Student: The target is a FeoA-like domain-containing ferrous iron transporter protein from Lactobacillales, and the binder is a nanobody.

Target sequence: MKLLELKLKEEAVIKKVAHPDEQMNQRLLDLGFYAGGRVKMVLISPKKDPKAYEVRGTVIAIRNDDAKYIEVEVEE

Starting design: DVQLVESGGGLVQAGGSLRLSCAASGFTFSDYDMYWGRQAPGKGREWVSGIIEVVGYRYYASSVKGRFTISRDNAKNTLYLQMNNLKPEDTALYYCATNLFSAYSSLPGGLYWGQGTQVTVSS

Backbone model:
Amino acid sequence: MKLLELKLKEEAVIKKVAHPDEQMNQRLLDLGFYAGGRVKMVLISPKKDPKAYEVRGTVIAIRNDDAKYIEVEVEE
Amino acid sequence: DVQLVESGGGLVQAGGSLRLSCAASGFTFSDYDMYWGRQAPGKGREWVSGIIEVVGYRYYASSVKGRFTISRDNAKNTLYLQMNNLKPEDTALYYCATNLFSAYSSLPGGLYWGQGTQVTVSS
Repeated sequence: MKLLELKLKEEAVIKKVAHPDEQMNQRLLDLGFYAGGRVKMVLISPKKDPKAYEVRGTVIAIRNDDAKYIEVEVEE
Repeated sequence: DVQLVESGGGLVQAGGSLRLSCAASGFTFSDYDMYWGRQAPGKGREWVSGIIEVVGYRYYASSVKGRFTISRDNAKNTLYLQMNNLKPEDTALYYCATNLFSAYSSLPGGLYWGQGTQVTVSS
């Protein structure tokens, strides 16, 4: 499933980050969005875009147009 | 072009206070999330605090919660960090940052950092 499809407070493991723009892909990796990393949906803006995720000890908001390239797997 | 310029660092005794400022230009300041990070000698950069603008949420690292306060003044395009009850372990180069992934614009998404301002806390 995609990162932006997480429900509020849902935790997941990042499986793939494949932004078609290679510079944007690197920028997402630098923020902490990398394969094997853990992420949690923590805040949803009123328009549901952007959404904010807890990753690598901080909270990062990512607009949906970029978050759709991040694939995750929900932990049970 | 995105520019972030930190100021207000210096030498202070343990228990003292400092207020850091970050002047921002090259983007619509009020639209974007802002953060403070720091890097101590020989250590990696760590997040200190952030403002998630769209929901008014303020984040603090556990090591600074209750001692540091993040704020912003959108009329002055300025981010602040009030640091109270400073400890020697707070000694670091302090950076402000903006996350351009947090809103839509003509600018590329990404994390942009300033050059930093040094804070040194003596015992």

How does this design sit on the target?

Tutor: The predictions cannot place it reliably. All structures and binding effects here are computed, so none should be taken as an experimental result. Numbering runs sequentially along each chain, without an antibody scheme.

Student: Does V54G/L100G/P108G reduce the binder's affinity for the target?

Tutor: Yes, it reduces predicted affinity. The mutant strips one side chain from the CDR2 loop and two from CDR3. Neither design has a dependable pose, so contacts cannot explain the decline. The starting design stays.

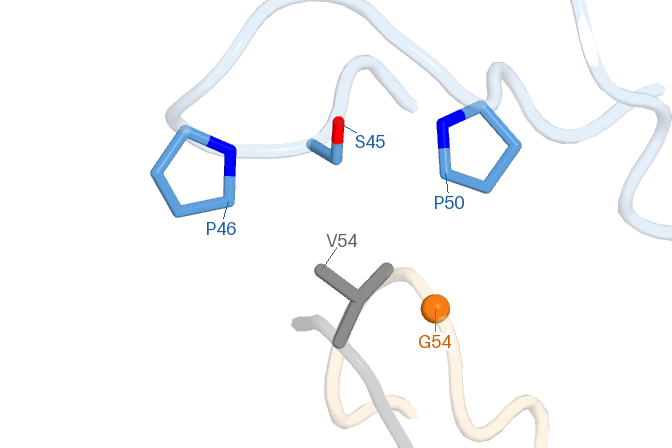
V54G near target S45, P46 and P50, with the old side chain gray, the new one orange and target residues blue. Here and below, any dashes link polar atoms that lie close in one sampled model; some don't hold up in repeat predictions, and the text doesn't count them.

Student: I'm curious whether L100G alone leaves the target bound more firmly.

Tutor: Yes, far more firmly in the predictions, making this the best design so far. The binder now takes a defined position, with its G100 just grazing target R27. Glycine offers little contact itself, so it may remove an obstruction or let CDR3 bend to fit. The previous mutant also contains it, which suggests that V54G, P108G or both cancel the benefit.

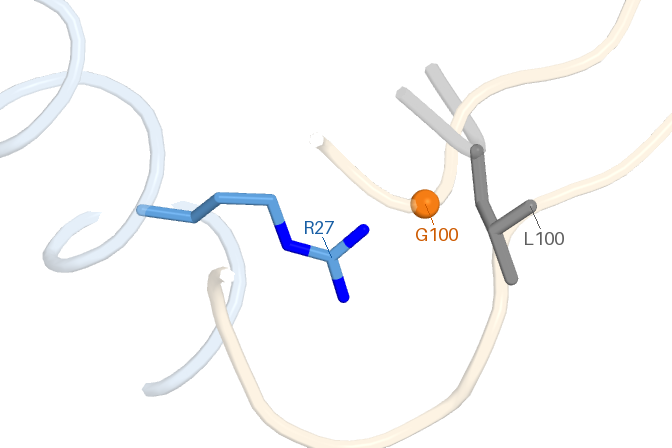
L100G beside target R27.

Student: With G100 kept, does the A103F mutant lose or gain affinity?

Tutor: It loses a great deal of predicted affinity. In CDR3, A103 only brushes target P50 and R63, whereas phenylalanine rests against P50. But binder S105 loses its backbone hydrogen bond to target R63, and binder L111 stops packing against target R27. In this version of the loop, fitting the ring seems to disturb its neighbours.

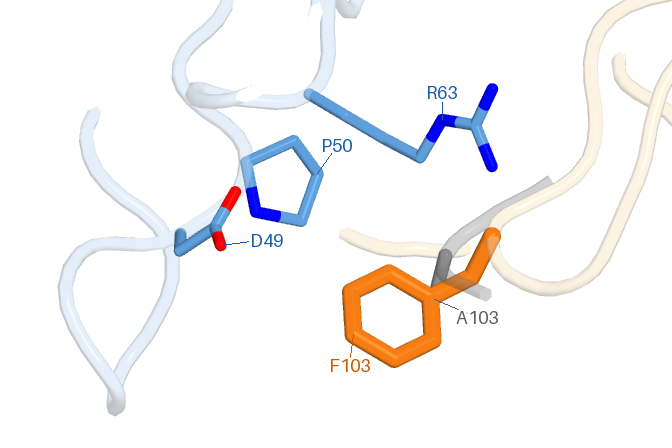
A103F with target D49, P50 and R63.

Student: Does I52L/V55F/Y104G reduce affinity relative to the best design so far?

Tutor: Yes, predicted affinity falls sharply. In CDR2, F55 extends valine's contacts with target L43 and S45 to I44, P50, K51, A52 and A61, but L52 only skims target V59 and A61, where isoleucine sits snugly. CDR3 position 104 grazes target R63 either way.

Elsewhere, the binder gains hydrogen bonds to target A61 and R63 and packing against L28. Meanwhile its V54 leaves target P50, its Y59 leaves target V59, and its N99 loses a backbone hydrogen bond to target R27. No single edit can be blamed for that rearrangement.

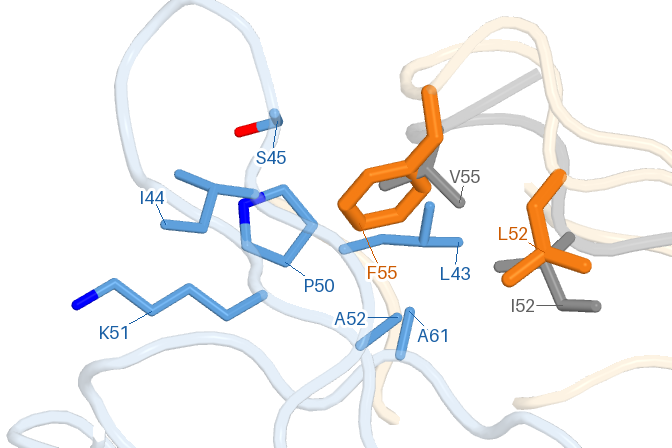
V55F and I52L with target L43, I44, S45, P50, K51, A52 and A61.

Student: Would S106W/G109Q hold the target more firmly?

Tutor: No, it is predicted to hold far less firmly, and its placement becomes uncertain. In CDR3, S106 lightly touches target M24, R27, R63 and D66, while the backbone of G109 hydrogen-bonds to target Q23. Larger side chains may crowd the loop or change its shape, though their effects cannot be separated.

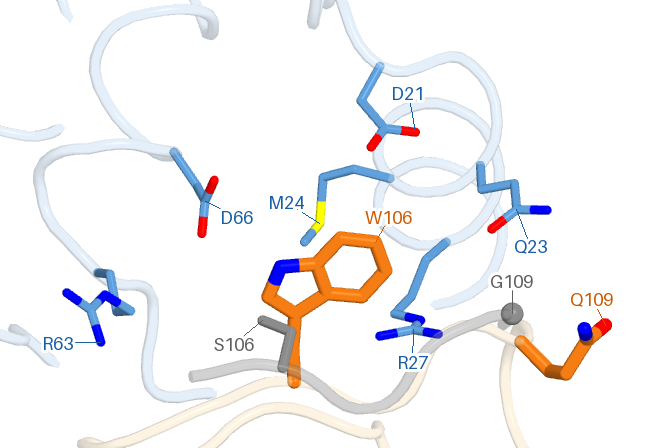
S106W/G109Q with target D21, Q23, M24, R27, R63 and D66.

Student: Could you tell me whether V55F/G56K loses or gains affinity?

Tutor: It gains predicted affinity and becomes the best design so far. Binder V55 reaches target L43 and S45, and the broader phenylalanine also covers I44, K51 and A52. Binder position 56 makes no lasting contact before or after. The backbone of binder G100 gains a hydrogen bond to target R27, while binder I52 loses its packing against target A61. Burying more surface under the ring is a plausible reason for the gain, but K56 could contribute.

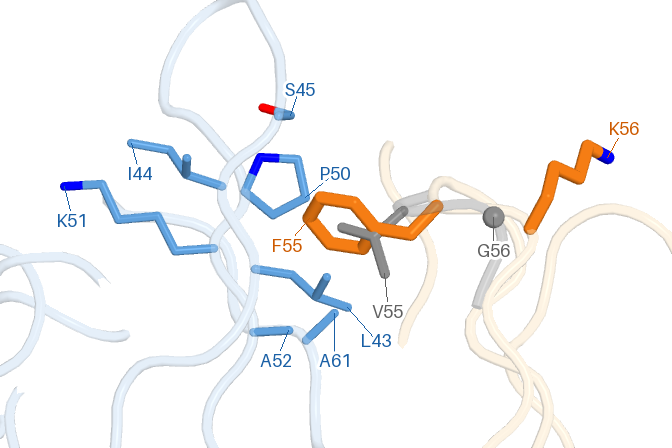
V55F/G56K with target L43, I44, S45, P50, K51, A52 and A61.

Student: On that background, does I52L reduce affinity?

Tutor: Yes, it reduces modelled affinity, so I52 stays. Both side chains lie against target V59, and binder F55 even adds contacts with target P50 and A61. The contacts do not explain this loss.

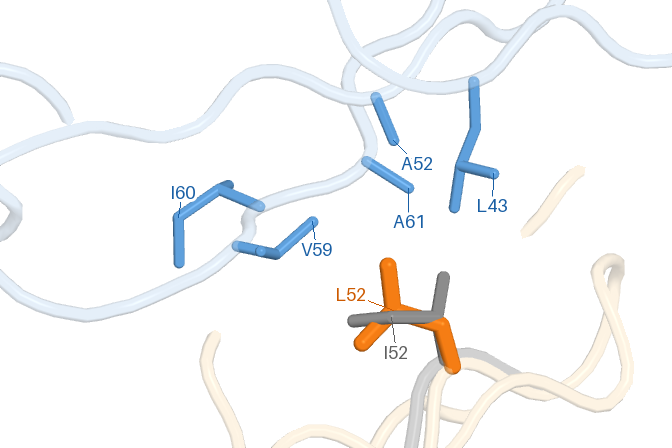
I52L with target L43, A52, V59, I60 and A61.

Student: I wonder whether I52L/A103F/L111I binds more firmly than the best design so far.

Tutor: No, about as firmly in the predictions, and it is not carried forward. Binder L52 still meets target V59, and F103 trades alanine's light touch on target R63 for packing against P50. In CDR3, I111 keeps leucine's contacts with target D30 and L31 but loses R27.

Binder framework residue W47 gains target G57, and binder F55 gains target P50 and A61. However, binder S102 and S105 lose their backbone hydrogen bonds to target R63, so gains and losses may balance.

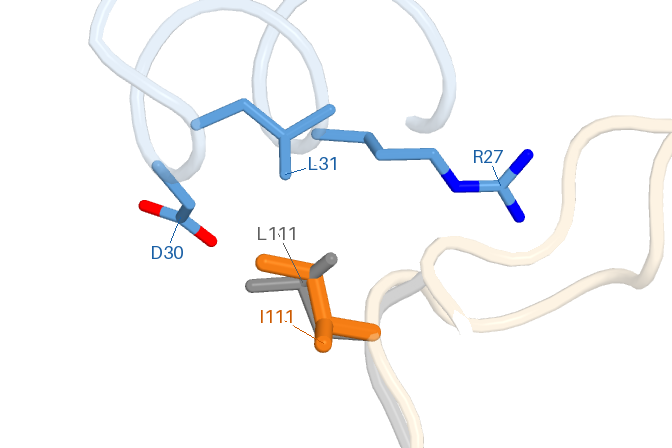
L111I with target R27, D30 and L31.

Student: Does F101M/A103F/L111I lose or gain affinity?

Tutor: It is predicted to gain, and becomes the best design so far. In CDR3, M101 keeps phenylalanine's contacts with target M24 and R27 but gives up L31 and I60. Binder F103, where alanine only grazes target R63, lies against D49, P50 and R63 and hydrogen-bonds to R63 through its backbone. Binder I111 again keeps target D30 and L31 without R27, and binder W47 gains target G57.

Backbone hydrogen bonds disappear from binder G100 to target R27 and from binder S102 and S105 to target R63. Flexible methionine may help the loop accommodate F103, but this mutant also differs from the previous one by retaining I52, so M101 cannot take sole credit.

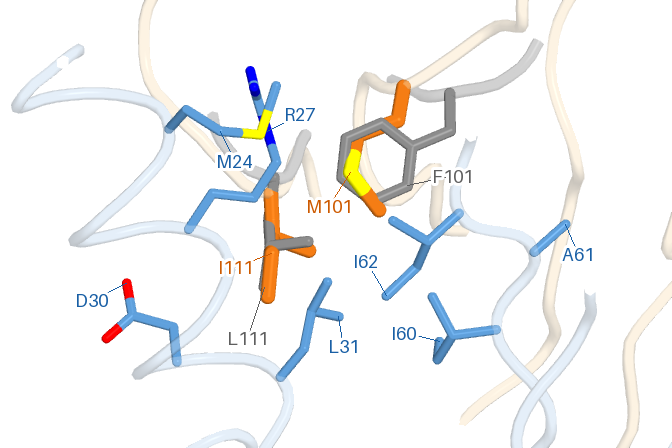
F101M and L111I with target M24, R27, D30, L31, I60, A61 and I62.

Student: From there, does I52L/F103A reduce affinity?

Tutor: No, predicted affinity stays about level, and the best design so far stands. Binder position 52 keeps target V59. Binder A103 gives up the ring's packing and the backbone hydrogen bond, merely brushing target P50 and R63, but binder S105 and S106 now hydrogen-bond to R63. The loop appears to have alternative ways of holding that arginine.

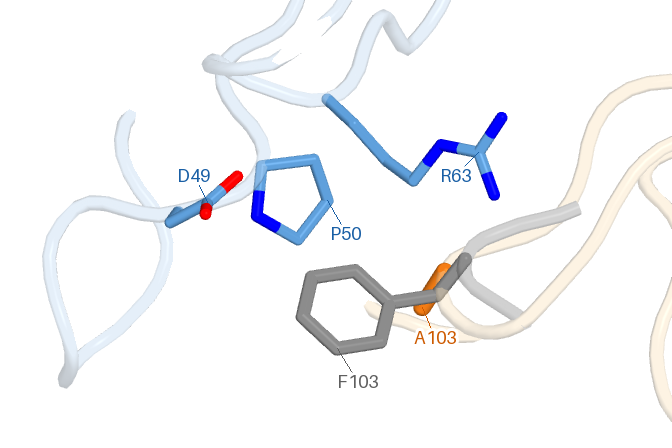
F103A with target D49, P50 and R63.

Student: Does F55V/M101L leave the target bound more firmly?

Tutor: No, far less firmly as modelled. Binder V55 keeps target L43 and S45 but no longer covers I44, P50, K51 or A52. Binder L101 meets target M24 and R27, as methionine does. The shrunken CDR2 patch is the likelier cause, though leucine's branched shape may matter too.

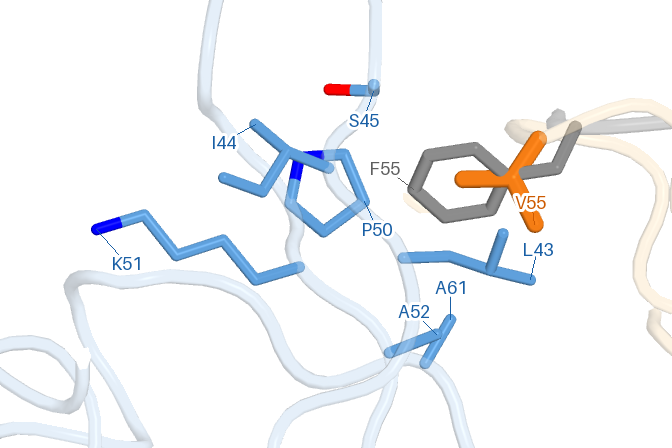
F55V with target L43, I44, S45, P50, K51, A52 and A61.

Student: Is affinity lost or gained with S106R/L107K?

Tutor: Much of the predicted affinity is lost. In CDR3, position 106 shifts its glancing contact from target M24 and R27 to R63, and K107 loses leucine's backbone hydrogen bond to target R27 without finding another partner. Binder N99 also loses its bond to R27, and binder F103 leaves target D49. Two added positive charges near two target arginines may push the loop away.

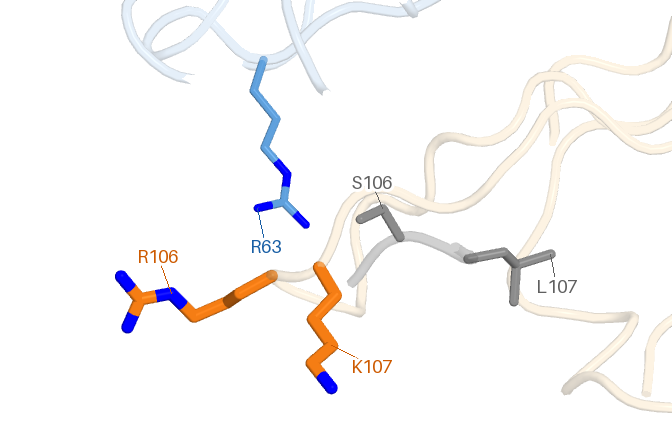
S106R/L107K near target R63, with the old binder laid onto the new pose.

Student: Does D33G/Y57R/N99G reduce the binder's affinity?

Tutor: Yes, the predicted drop is large, and no reliable pose remains. Before the edits, D33 in CDR1 grazes target A61, and Y57 in CDR2 covers target L43 and V59. N99 in CDR3 rests against target L31 and hydrogen-bonds through its backbone to target R27. Arginine may suit the hydrophobic patch poorly, and the glycines may loosen the loops, but neither effect is isolated.

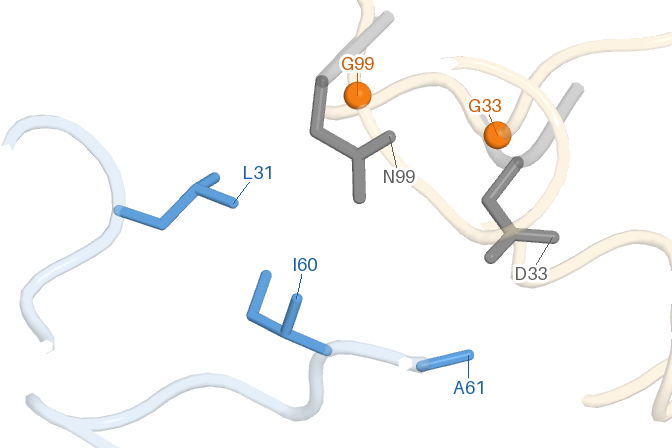
N99G and D33G with target L31, I60 and A61.

Student: I'm curious whether Y35F/F55M/I111Y gives a firmer hold.

Tutor: No, the expected hold is far weaker. In CDR1, F35 still meets target I60 but lacks the hydroxyl, and the hydrogen bond to the backbone of target V59 disappears. Binder M55 keeps much of the ring's patch but loses target P50 and K51, while binder Y111 keeps target L31 and loses D30. Binder W47 also leaves target G57, and binder F103 loses its bond to target R63. These losses probably add up.

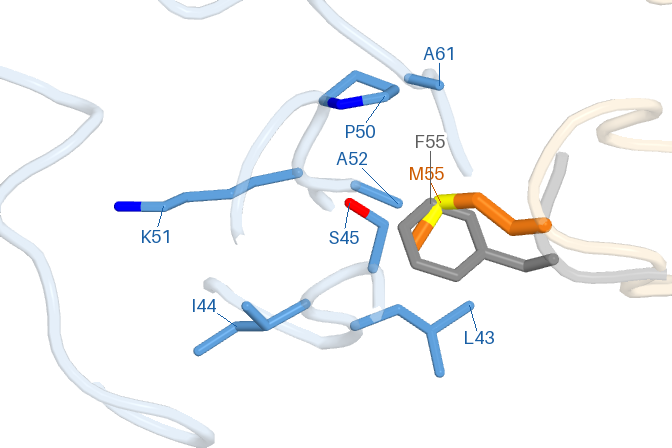
F55M with target L43, I44, S45, P50, K51, A52 and A61.

Student: Does F55K/G109Y lose or gain against the best design so far?

Tutor: It loses heavily in predicted affinity. Binder K55 retains only target S45 from the ring's patch. Binder Y109 presses against target Q23 and R27, which glycine hardly reaches, yet that does not rescue the mutant. Lysine is probably a poor match for a largely nonpolar patch bordered by target K51, and replacing glycine may also strain CDR3.

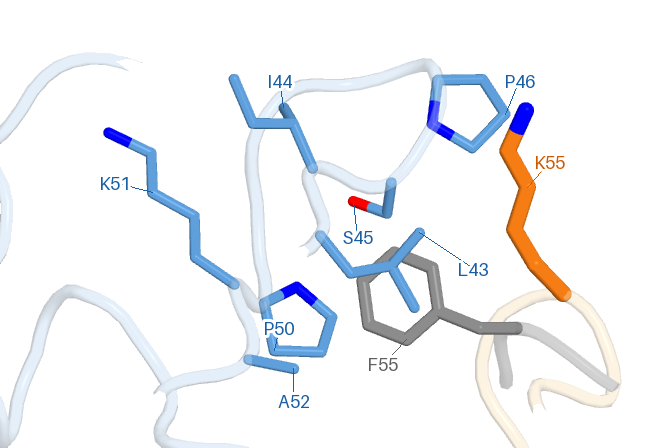
F55K with target L43, I44, S45, P46, P50, K51 and A52.

Student: Does G110N/I111T reduce affinity?

Tutor: Yes, computed affinity falls steeply, and the binder can no longer be placed with confidence. Beforehand, its G110 skims target R27 and its I111 sits against target D30 and L31. Smaller, polar threonine may cover that leucine poorly, or asparagine may restrict a bend that glycine allows.

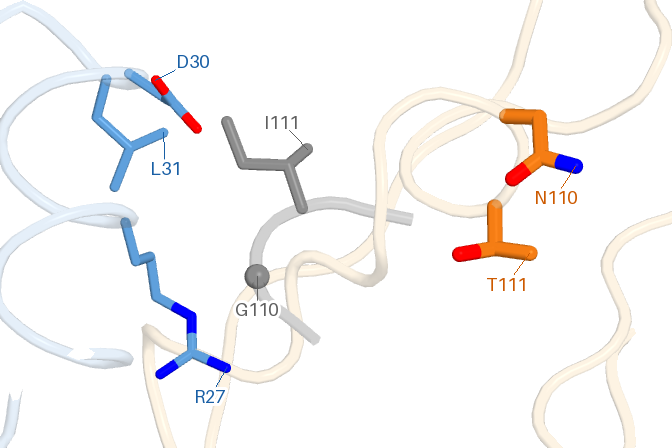
G110N/I111T with target R27, D30 and L31, the mutant laid onto the earlier design's pose.

Student: Which design is best overall?

Tutor: The one carrying V55F/G56K/L100G/F101M/A103F/L111I. It has a confidently modelled interface and is predicted to bind far better than the start.

Final sequence: DVQLVESGGGLVQAGGSLRLSCAASGFTFSDYDMYWGRQAPGKGREWVSGIIEVFKYRYYASSVKGRFTISRDNAKNTLYLQMNNLKPEDTALYYCATNGMSFYSSLPGGIYWGQGTQVTVSS

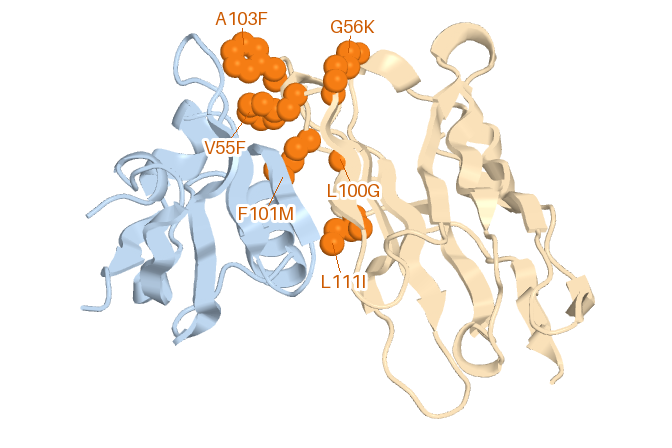
The whole final complex, with the target pale blue, the binder pale orange and side chains that differ from the start as orange spheres.

Student: What does this target want from a binder?

Tutor: The predictions favor aromatic and hydrophobic cover over its strands and adjoining loops. Binder F55 spans target L43 to S45 and P50 to A52, with binder V54 also on P50. Binder I52 and Y57 cover target V59, and binder W47 meets target G57 and T58. The binder's tyrosines Y35 and Y59 combine packing with hydrogen bonds to the target backbone at V59 and G57, respectively.

In CDR3, they favor glycine at 100, the only edit shown to help alone, and nonpolar M101 and I111 against the target's helical stretch from M24 to L31. The backbones of binder N99 and L107 hold target R27. Target R63 is held by binder F103, although the ring's value depends on the surrounding sequence and nearby serines can supply hydrogen bonds instead.

They disfavor I52L alone. On the less certain evidence of combined edits, they also disfavor smaller or charged residues at binder position 55, positive charges at 106 and 107, replacing glycine at 109 or 110, polar residues at 111, and giving up the tyrosines at 35 and 57.